# Nanobody changes against a dockerin domain-containing protein

The target is a dockerin domain-containing protein from Acetivibrio mesophilus: MPTPTHKPTSMPTTTHKPTPITTAICVPTPTPTSSVEILYGDLNNDNNVNSTDVTYMKRFLLGRLNTLPNPEVADVNQDGKINSTDLTILRRYILRRISSLPI

The starting nanobody, numbered sequentially along its chain, is: QVQLVESGGGLVQAGGSLKVSCAASGRTIKYYDLAWFRQAPGKEREFVSGIDTDGTPHYADSVKGRFTISRDNTKNTVSLQMDSLKPEDTAVYYCAAVVRAGGMPYRPSAWAYWGQGTQVTVSS

Here is the predicted structure of the unmutated complex.
């Protein structure tokens, strides 16, 4: 059957994922008509969620930051607070003990 | 980036009342500590009142019992009801916002975003 596109989406899985173009698409334009993607956990607004964001959260909680540029993504359990619970959740996410944000 | 715009200032007789409001845009205010500061001519900007993300109000001693701060996260506003006004309350009133951990800061340098101010004048 020469239509592997129906089954061997296996090959498309490799060809399209390596490009982080979707990551670039997450940079919002000033007037999007579609939904704006929110990347929970991206405290420093670099479009990644990694240990740098954990460091950023720690500095915030210690009072060493002037303000958070995007506080919505720091509230990773969506309880309306930005506190040590969010730091714990963010740490667990980066360690792969939580599969997605927000919780 | 949150933008803040004050309104409601004006001229009022001593003993009167006035409400100033601050409309925020660009971000929801629910994560922000919010405050009112004021600056009289020839004086430094001083803390008047603040309200944290939990809705806990704070007041300078000079306004306690006379002023009431409130926030409305749905309307994205913070307001200051000013009763029993005195000529000493005459100033430009500024709205301020910050996202920080810890207690309510009283120093202007701890606040990240500011409105342009609204004039309140209390005549004898």
């Amino acid at each position: 059957m020469p239509t592997p596109t129906h089954k061997p989406t296996s090959m498309p899985t490799t060809t399209h994922k390596p490009t982080p173009i979707t990551t670039a698409i997450c940079v919002p334009t000033p007037t999007p008509t579609s939904s704006v993607e929110i990347l929970y956990g991206d405290l420093n607004n670099d479009n990644n969620v990694n240990s740098t964001d954990v460091t950023y959260m720690k500095r915030f909680l210690l009072g060493r930051l002037n303000t958070l540029p995007n506080p919505e993504v720091a509230d990773v359990n969506q309880d309306g607070k930005i506190n040590s619970t969010d730091l714990t959740i963010l740490r667990r996410y980066i360690l792969r003990r939580i599969s997605s944000l927000p919780i | 980036q949150v933008q803040l715009v004050e309104s409601g200032g004006g001229l009022v007789q001593a003993g009167g009342s006035l409400k100033v409001s601050c409309a925020a845009s660009g971000r929801t205010i629910k994560y922000y500590d919010l405050a009112w500061f004021r600056q009289a001519p020839g004086k430094e900007r001083e803390f008047v009142s603040g309200i944290d993300t939990d809705g806990t109000p704070h007041y300078a001693d000079s306004v306690k019992g006379r002023f009431t701060i409130s926030r409305d996260n749905t309307k994205n506003t913070v307001s200051l009801q000013m009763d029993s006004l005195k000529p000493e309350d005459t100033a430009v009133y500024y709205c301020a916002a910050v996202v920080r951990a810890g207690g309510m800061p009283y120093r202007p340098s701890a606040w990240a975003y500011w409105g342009q101010g609204t004039q309140v004048t209390v005549s004898s």

All structures and binding effects here are inferred by computation, and none has been measured.

## Position 31 in CDR1

Re: Y31F on this binder, the prediction is much looser binding. The binder's Y31 lies against target residues P71, E72, D75, G80 and I82, and hydrogen-bonds to D75. Phenylalanine keeps the ring but lacks the hydroxyl, and the model finds no reliable way to dock the variant. That hydroxyl probably anchors the ring by donating a hydrogen bond to the acidic D75, so Y31 stays.

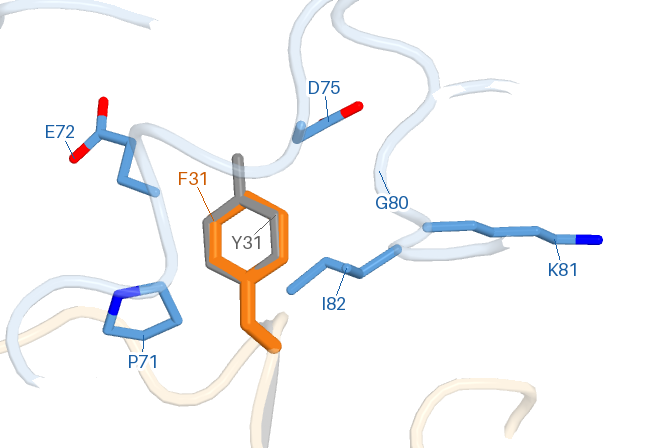
Y31F beside target P71, E72, D75, G80, K81 and I82, with the old side chain gray, the new one orange and target residues blue. Each close-up shows one of several predicted models, with close polar atoms joined by dashes; a bond that most other predictions lack is treated as absent in the text.

## CDR3 along the target's N66 and T67

Our model estimates that V98T boosts binding. In CDR3, V98 rests against the target's T67, while threonine makes a hydrogen bond to the backbone of the target's N66. The two side chains are nearly the same shape, so the gain likely comes from offering a hydroxyl to a polar stretch of loop. This variant becomes the working design.

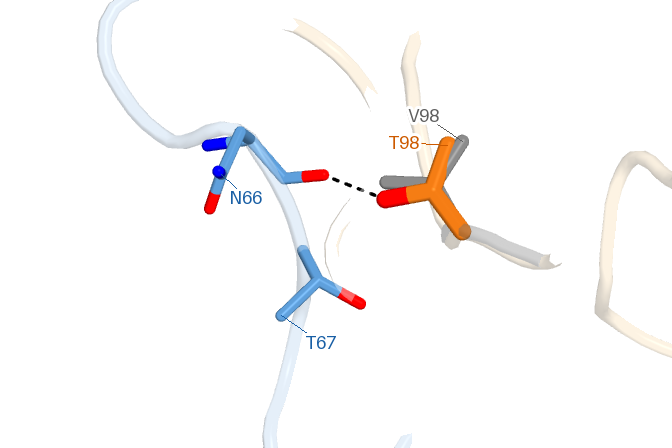
V98T near target N66 and T67, with the old binder superimposed on the new pose.

Put simply, A112P is predicted to leave the binder sticking about as well as before. Proline touches the target's T67 just as alanine does, although over in CDR1, R27 loses its hydrogen bond to the target's N70. The more rigid residue brings no evident benefit, and A112 is kept.

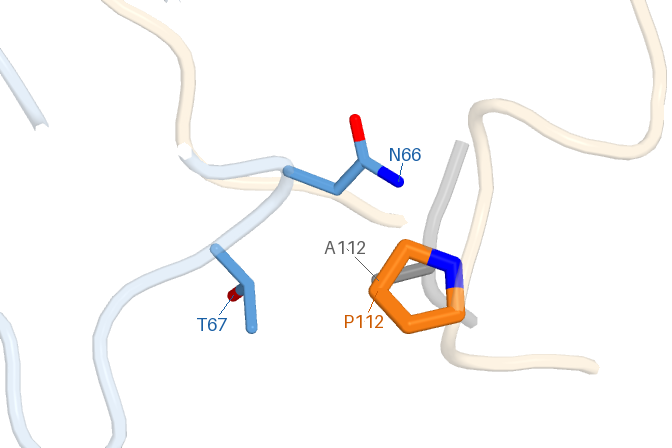
A112P next to target N66 and T67.

As for A110V, the binder is expected to hold the target far more loosely. A110 in CDR3 only grazes the target's N66, yet with valine there is no trustworthy bound structure. So small a contact does not explain the result, though a branched side chain might disturb the loop's own shape. The change is dropped.

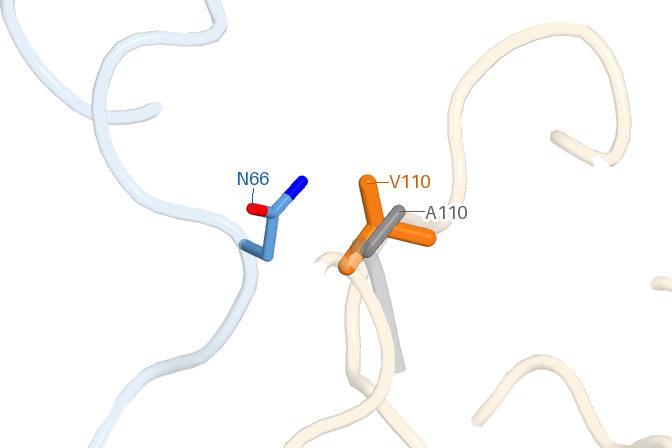
A110V with target N66.

By our model's estimate, S109A leaves binding essentially unchanged. S109 in CDR3 makes only glancing contact with the target's N66, whereas A109 hydrogen-bonds to it through its backbone. The serine hydroxyl seems dispensable, and an extra hydrogen bond in a model need not bring a gain. The working design keeps S109.

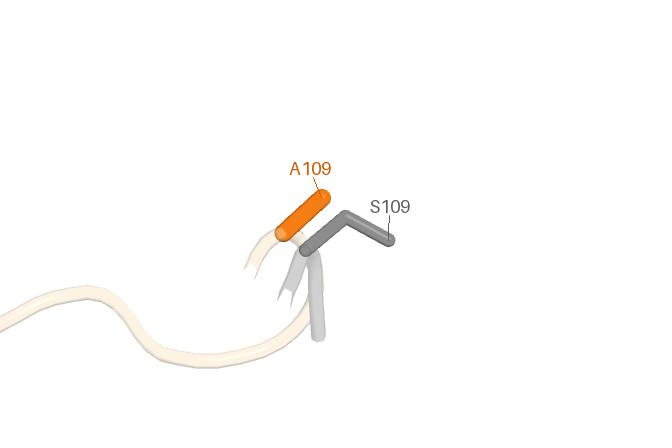
S109A, with no target residue near enough to be drawn.

## Back to position 31

In short, Y31V should make the binder stick far less tightly, according to the prediction. Valine is too short to cover the target surface from P71 to I82 as tyrosine does, and it cannot hydrogen-bond to D75. No dependable complex emerges, which suggests that a small hydrophobic group is no substitute. Y31 remains.

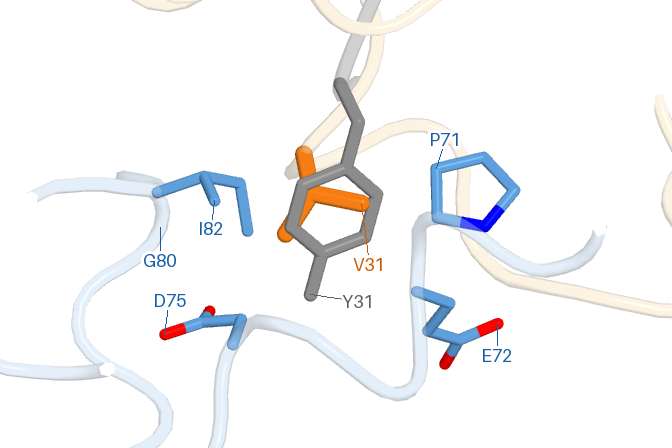
Y31V among target P71, E72, D75, G80 and I82.

## The F60 and L61 patch and the T67 loop

Re: T56N+A101Y+S109T, the binder is predicted to grip the target more tightly. Position 56 in CDR2 has no consistent target contact with either residue. In CDR3, A101 touches the target's F60 and L61, and tyrosine keeps both while also reaching N83. T109 makes a backbone hydrogen bond to the target's N66, which S109 only brushes.

An aromatic ring suits those two hydrophobic helix residues, and the same kind of bond at 109 brings no gain with alanine. That makes Y101 a plausible contributor, but the changes arrive together and none can be given the credit. All three enter the working design, in which T98 also hydrogen-bonds to the target's T67.

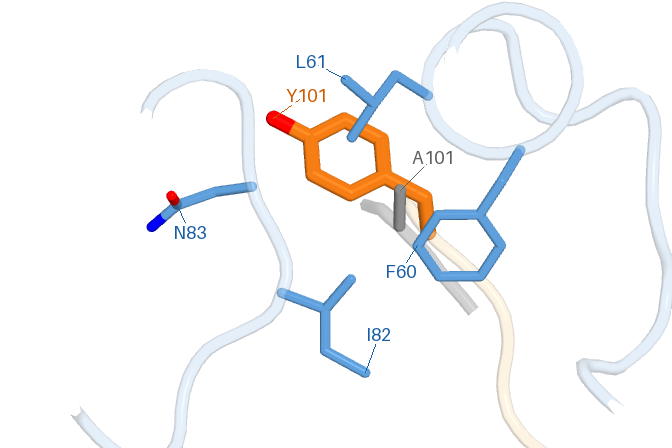
A101Y against target F60, L61, I82 and N83.

Our model estimates that A112P, made on this new background, diminishes binding. Proline still sits against the target's T67, but three other interactions disappear: the salt bridge from R27 to target E72, the hydrogen bond from T98 to target T67, and the backbone bond from T109 to target N66. Proline restricts the backbone and may shift a loop that now has more bonds to keep aligned. A change that looks neutral in one design can be costly in another, and A112 stays.

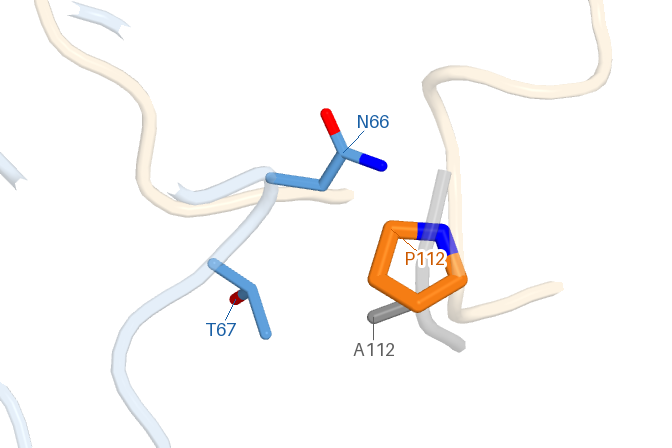
A112P shown with target N66 and T67.

Put simply, Y113I is expected to make the binder stick much less tightly. Y113, at the end of CDR3, leans on the target's T67, and the isoleucine variant cannot be placed on the target with confidence. A broad, flat ring may cover this loop or brace CDR3 in a way that a branched chain cannot. Y113 is retained.

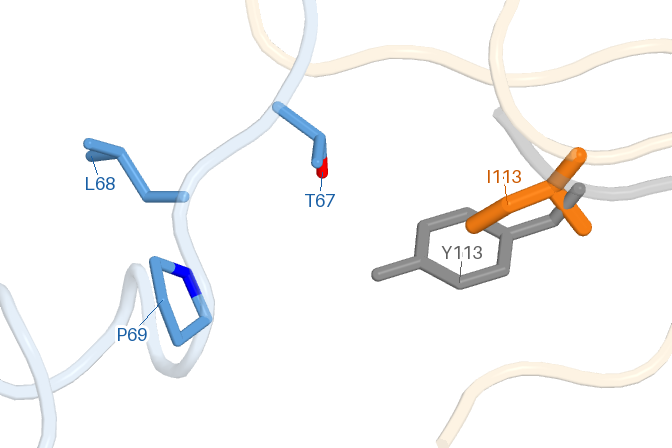
Y113I beside target T67, L68 and P69.

## The CDR1 contact with D75

With Y31G, predicted binding is far looser. Glycine removes the whole side chain that meets target P71, E72, D75, G80 and I82, and no credible bound arrangement is found. Taken with the phenylalanine and valine variants, this points to a need for tyrosine's ring and hydroxyl together. The working design is unchanged.

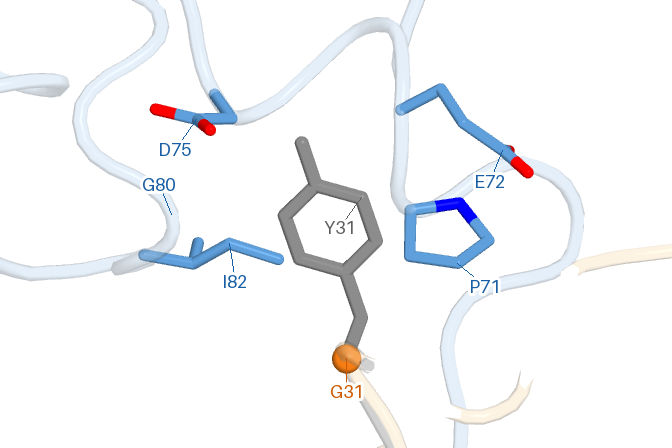
Y31G by target P71, E72, D75, G80 and I82, with the variant overlaid on the earlier design's pose.

## Across the CDR3 face

Our model estimates that T98G+Y101G+T109S sharply diminishes binding. In the working design, T98 hydrogen-bonds to target N66 and T67, Y101 covers F60, L61 and N83, and T109 bonds to N66 through its backbone. The variant gives no reliable complex. Serine at 109 is compatible with docking in earlier designs, so suspicion falls on the glycines, which remove interacting side chains and add flexibility. Their effects cannot be separated, and none of the changes is kept.

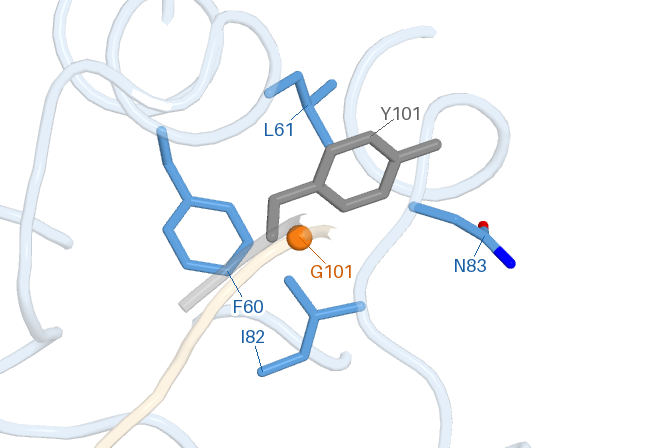
Y101G near target F60, L61, I82 and N83, with the variant overlaid on the earlier design's pose.

In plain terms, Y101I+T109Y+Y113R is predicted to stick much less tightly. It replaces the ring on the target's F60 and L61 with a branched chain, puts a bulky residue beside N66, and swaps the ring on T67 for a flexible, charged arginine. The model cannot settle on a bound structure. Losing Y113 may be enough, given the Y113I result, but any of the three could contribute. All are discarded.

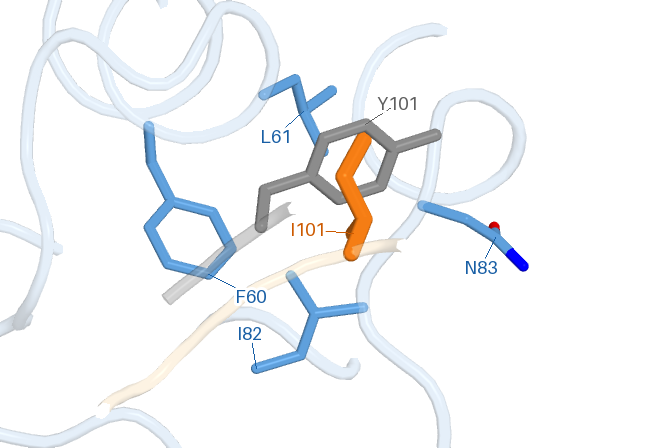
Y101I facing target F60, L61, I82 and N83.

Re: V99L, the expectation is much looser binding. The binder's V99 nestles among target F60, L68 and P71, while its backbone hydrogen-bonds to T67. Leucine is also hydrophobic and only one carbon larger, yet it yields no convincing complex. The site is probably snug, and a longer side chain could push the backbone away from T67. V99 stays.

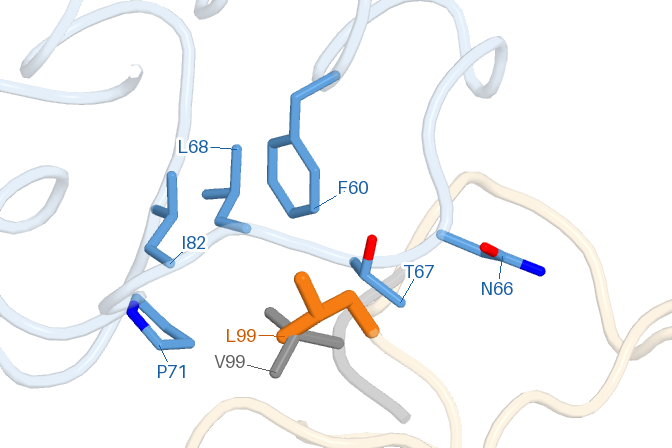
V99L surrounded by target F60, N66, T67, L68, P71 and I82.

Our model estimates that A112T greatly reduces binding. A112 presents only a methyl group to the target's T67, and with threonine the docking becomes unreliable. Proline keeps that contact, so size alone may not be the issue; threonine's branching or its hydroxyl may fit poorly here. Alanine is kept.

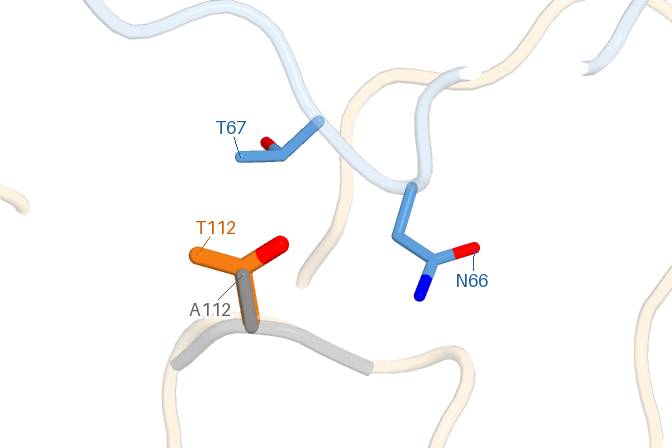
A112T near target N66 and T67, with the variant overlaid on the earlier design's pose.

Put simply, R100L+Y101N+Y113R makes the modelled binder stick far less tightly. R100 in CDR3 only skims target F60, G63, L65 and N66, and leucine removes its charge. Meanwhile, polar side chains replace the rings on the F60 and L61 patch and on T67. No dependable complex results, plausibly because both aromatic contacts are lost, but the three effects cannot be untangled. The working design stands.

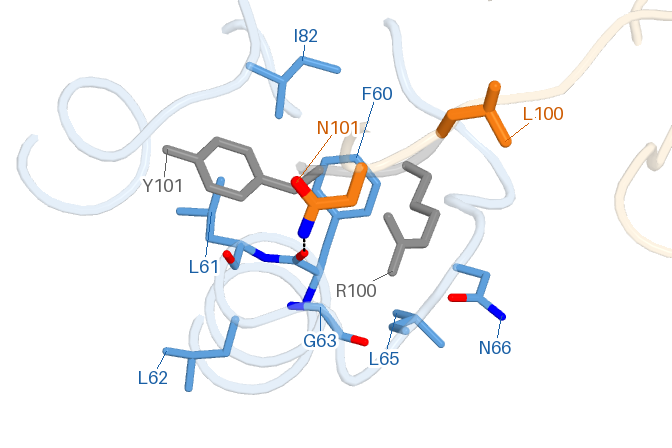
Y101N and R100L with target F60, L61, L62, G63, L65, N66 and I82.

## CDR1 beside P69 to E72

Re: R27D on this binder, the prediction is tighter binding. R27 forms a salt bridge with the target's E72 and hydrogen-bonds to N70 and the backbone of P69. Aspartate gives up all of these and only lightly touches P69 and P71, while the binder's framework residue Q1 gains a backbone-to-backbone hydrogen bond with P69.

The shorter side chain may let the N-terminus settle against the target. Still, the contacts do not fully explain the gain, since a negative charge near E72 is not obviously favorable. R27D joins the working design.

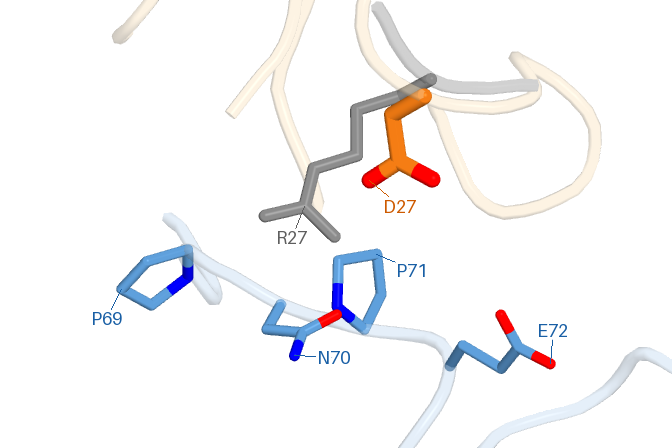
R27D alongside target P69, N70, P71 and E72.

## What this target wants from a binder

The best design carries R27D+T56N+V98T+A101Y+S109T. It is predicted to bind far better than the starting nanobody, with a confidently modelled interface.

Its sequence is: QVQLVESGGGLVQAGGSLKVSCAASGDTIKYYDLAWFRQAPGKEREFVSGIDTDGNPHYADSVKGRFTISRDNTKNTVSLQMDSLKPEDTAVYYCAATVRYGGMPYRPTAWAYWGQGTQVTVSS

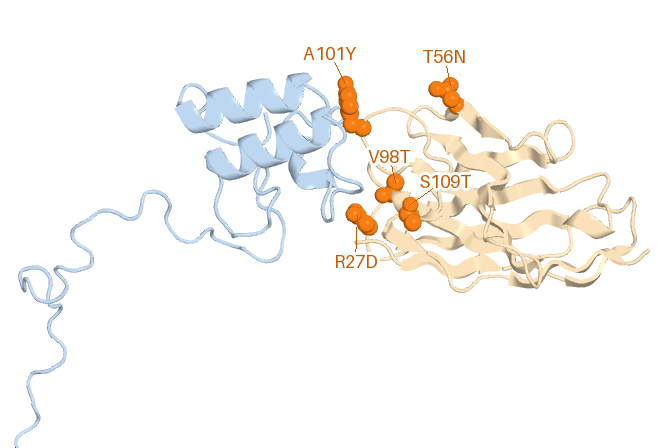
The whole final complex, with the target pale blue, the binder pale orange and side chains that differ from the start as orange spheres.

In CDR1, the predictions favor tyrosine at 31, with its ring on the target surface around P71 and I82 and its hydrogen bond to D75. At 27 they prefer aspartate to arginine, despite the lost salt bridge. The binder's Y32 on target P71 and its D54 salt bridge to target K81 also belong to the interface, though neither is varied.

In CDR3, they favor a small hydroxyl side chain at 98 for the target's N66 and T67, and a compact valine at 99 among F60, L68 and P71. Alanine at 112 and tyrosine at 113 suit the contact with T67. Tyrosine at 101 fits the F60 and L61 patch, although the evidence comes only from combined changes. R100 hydrogen-bonds to target N66 in the final model, and position 109 accepts serine, alanine or threonine.

The predictions argue against trimming Y31, even by its hydroxyl, and against replacing the ring at 113. They also disfavor leucine at 99, valine at 110, and threonine or proline at 112, so even small additions of bulk are risky where CDR3 meets the target's N66 to L68 loop.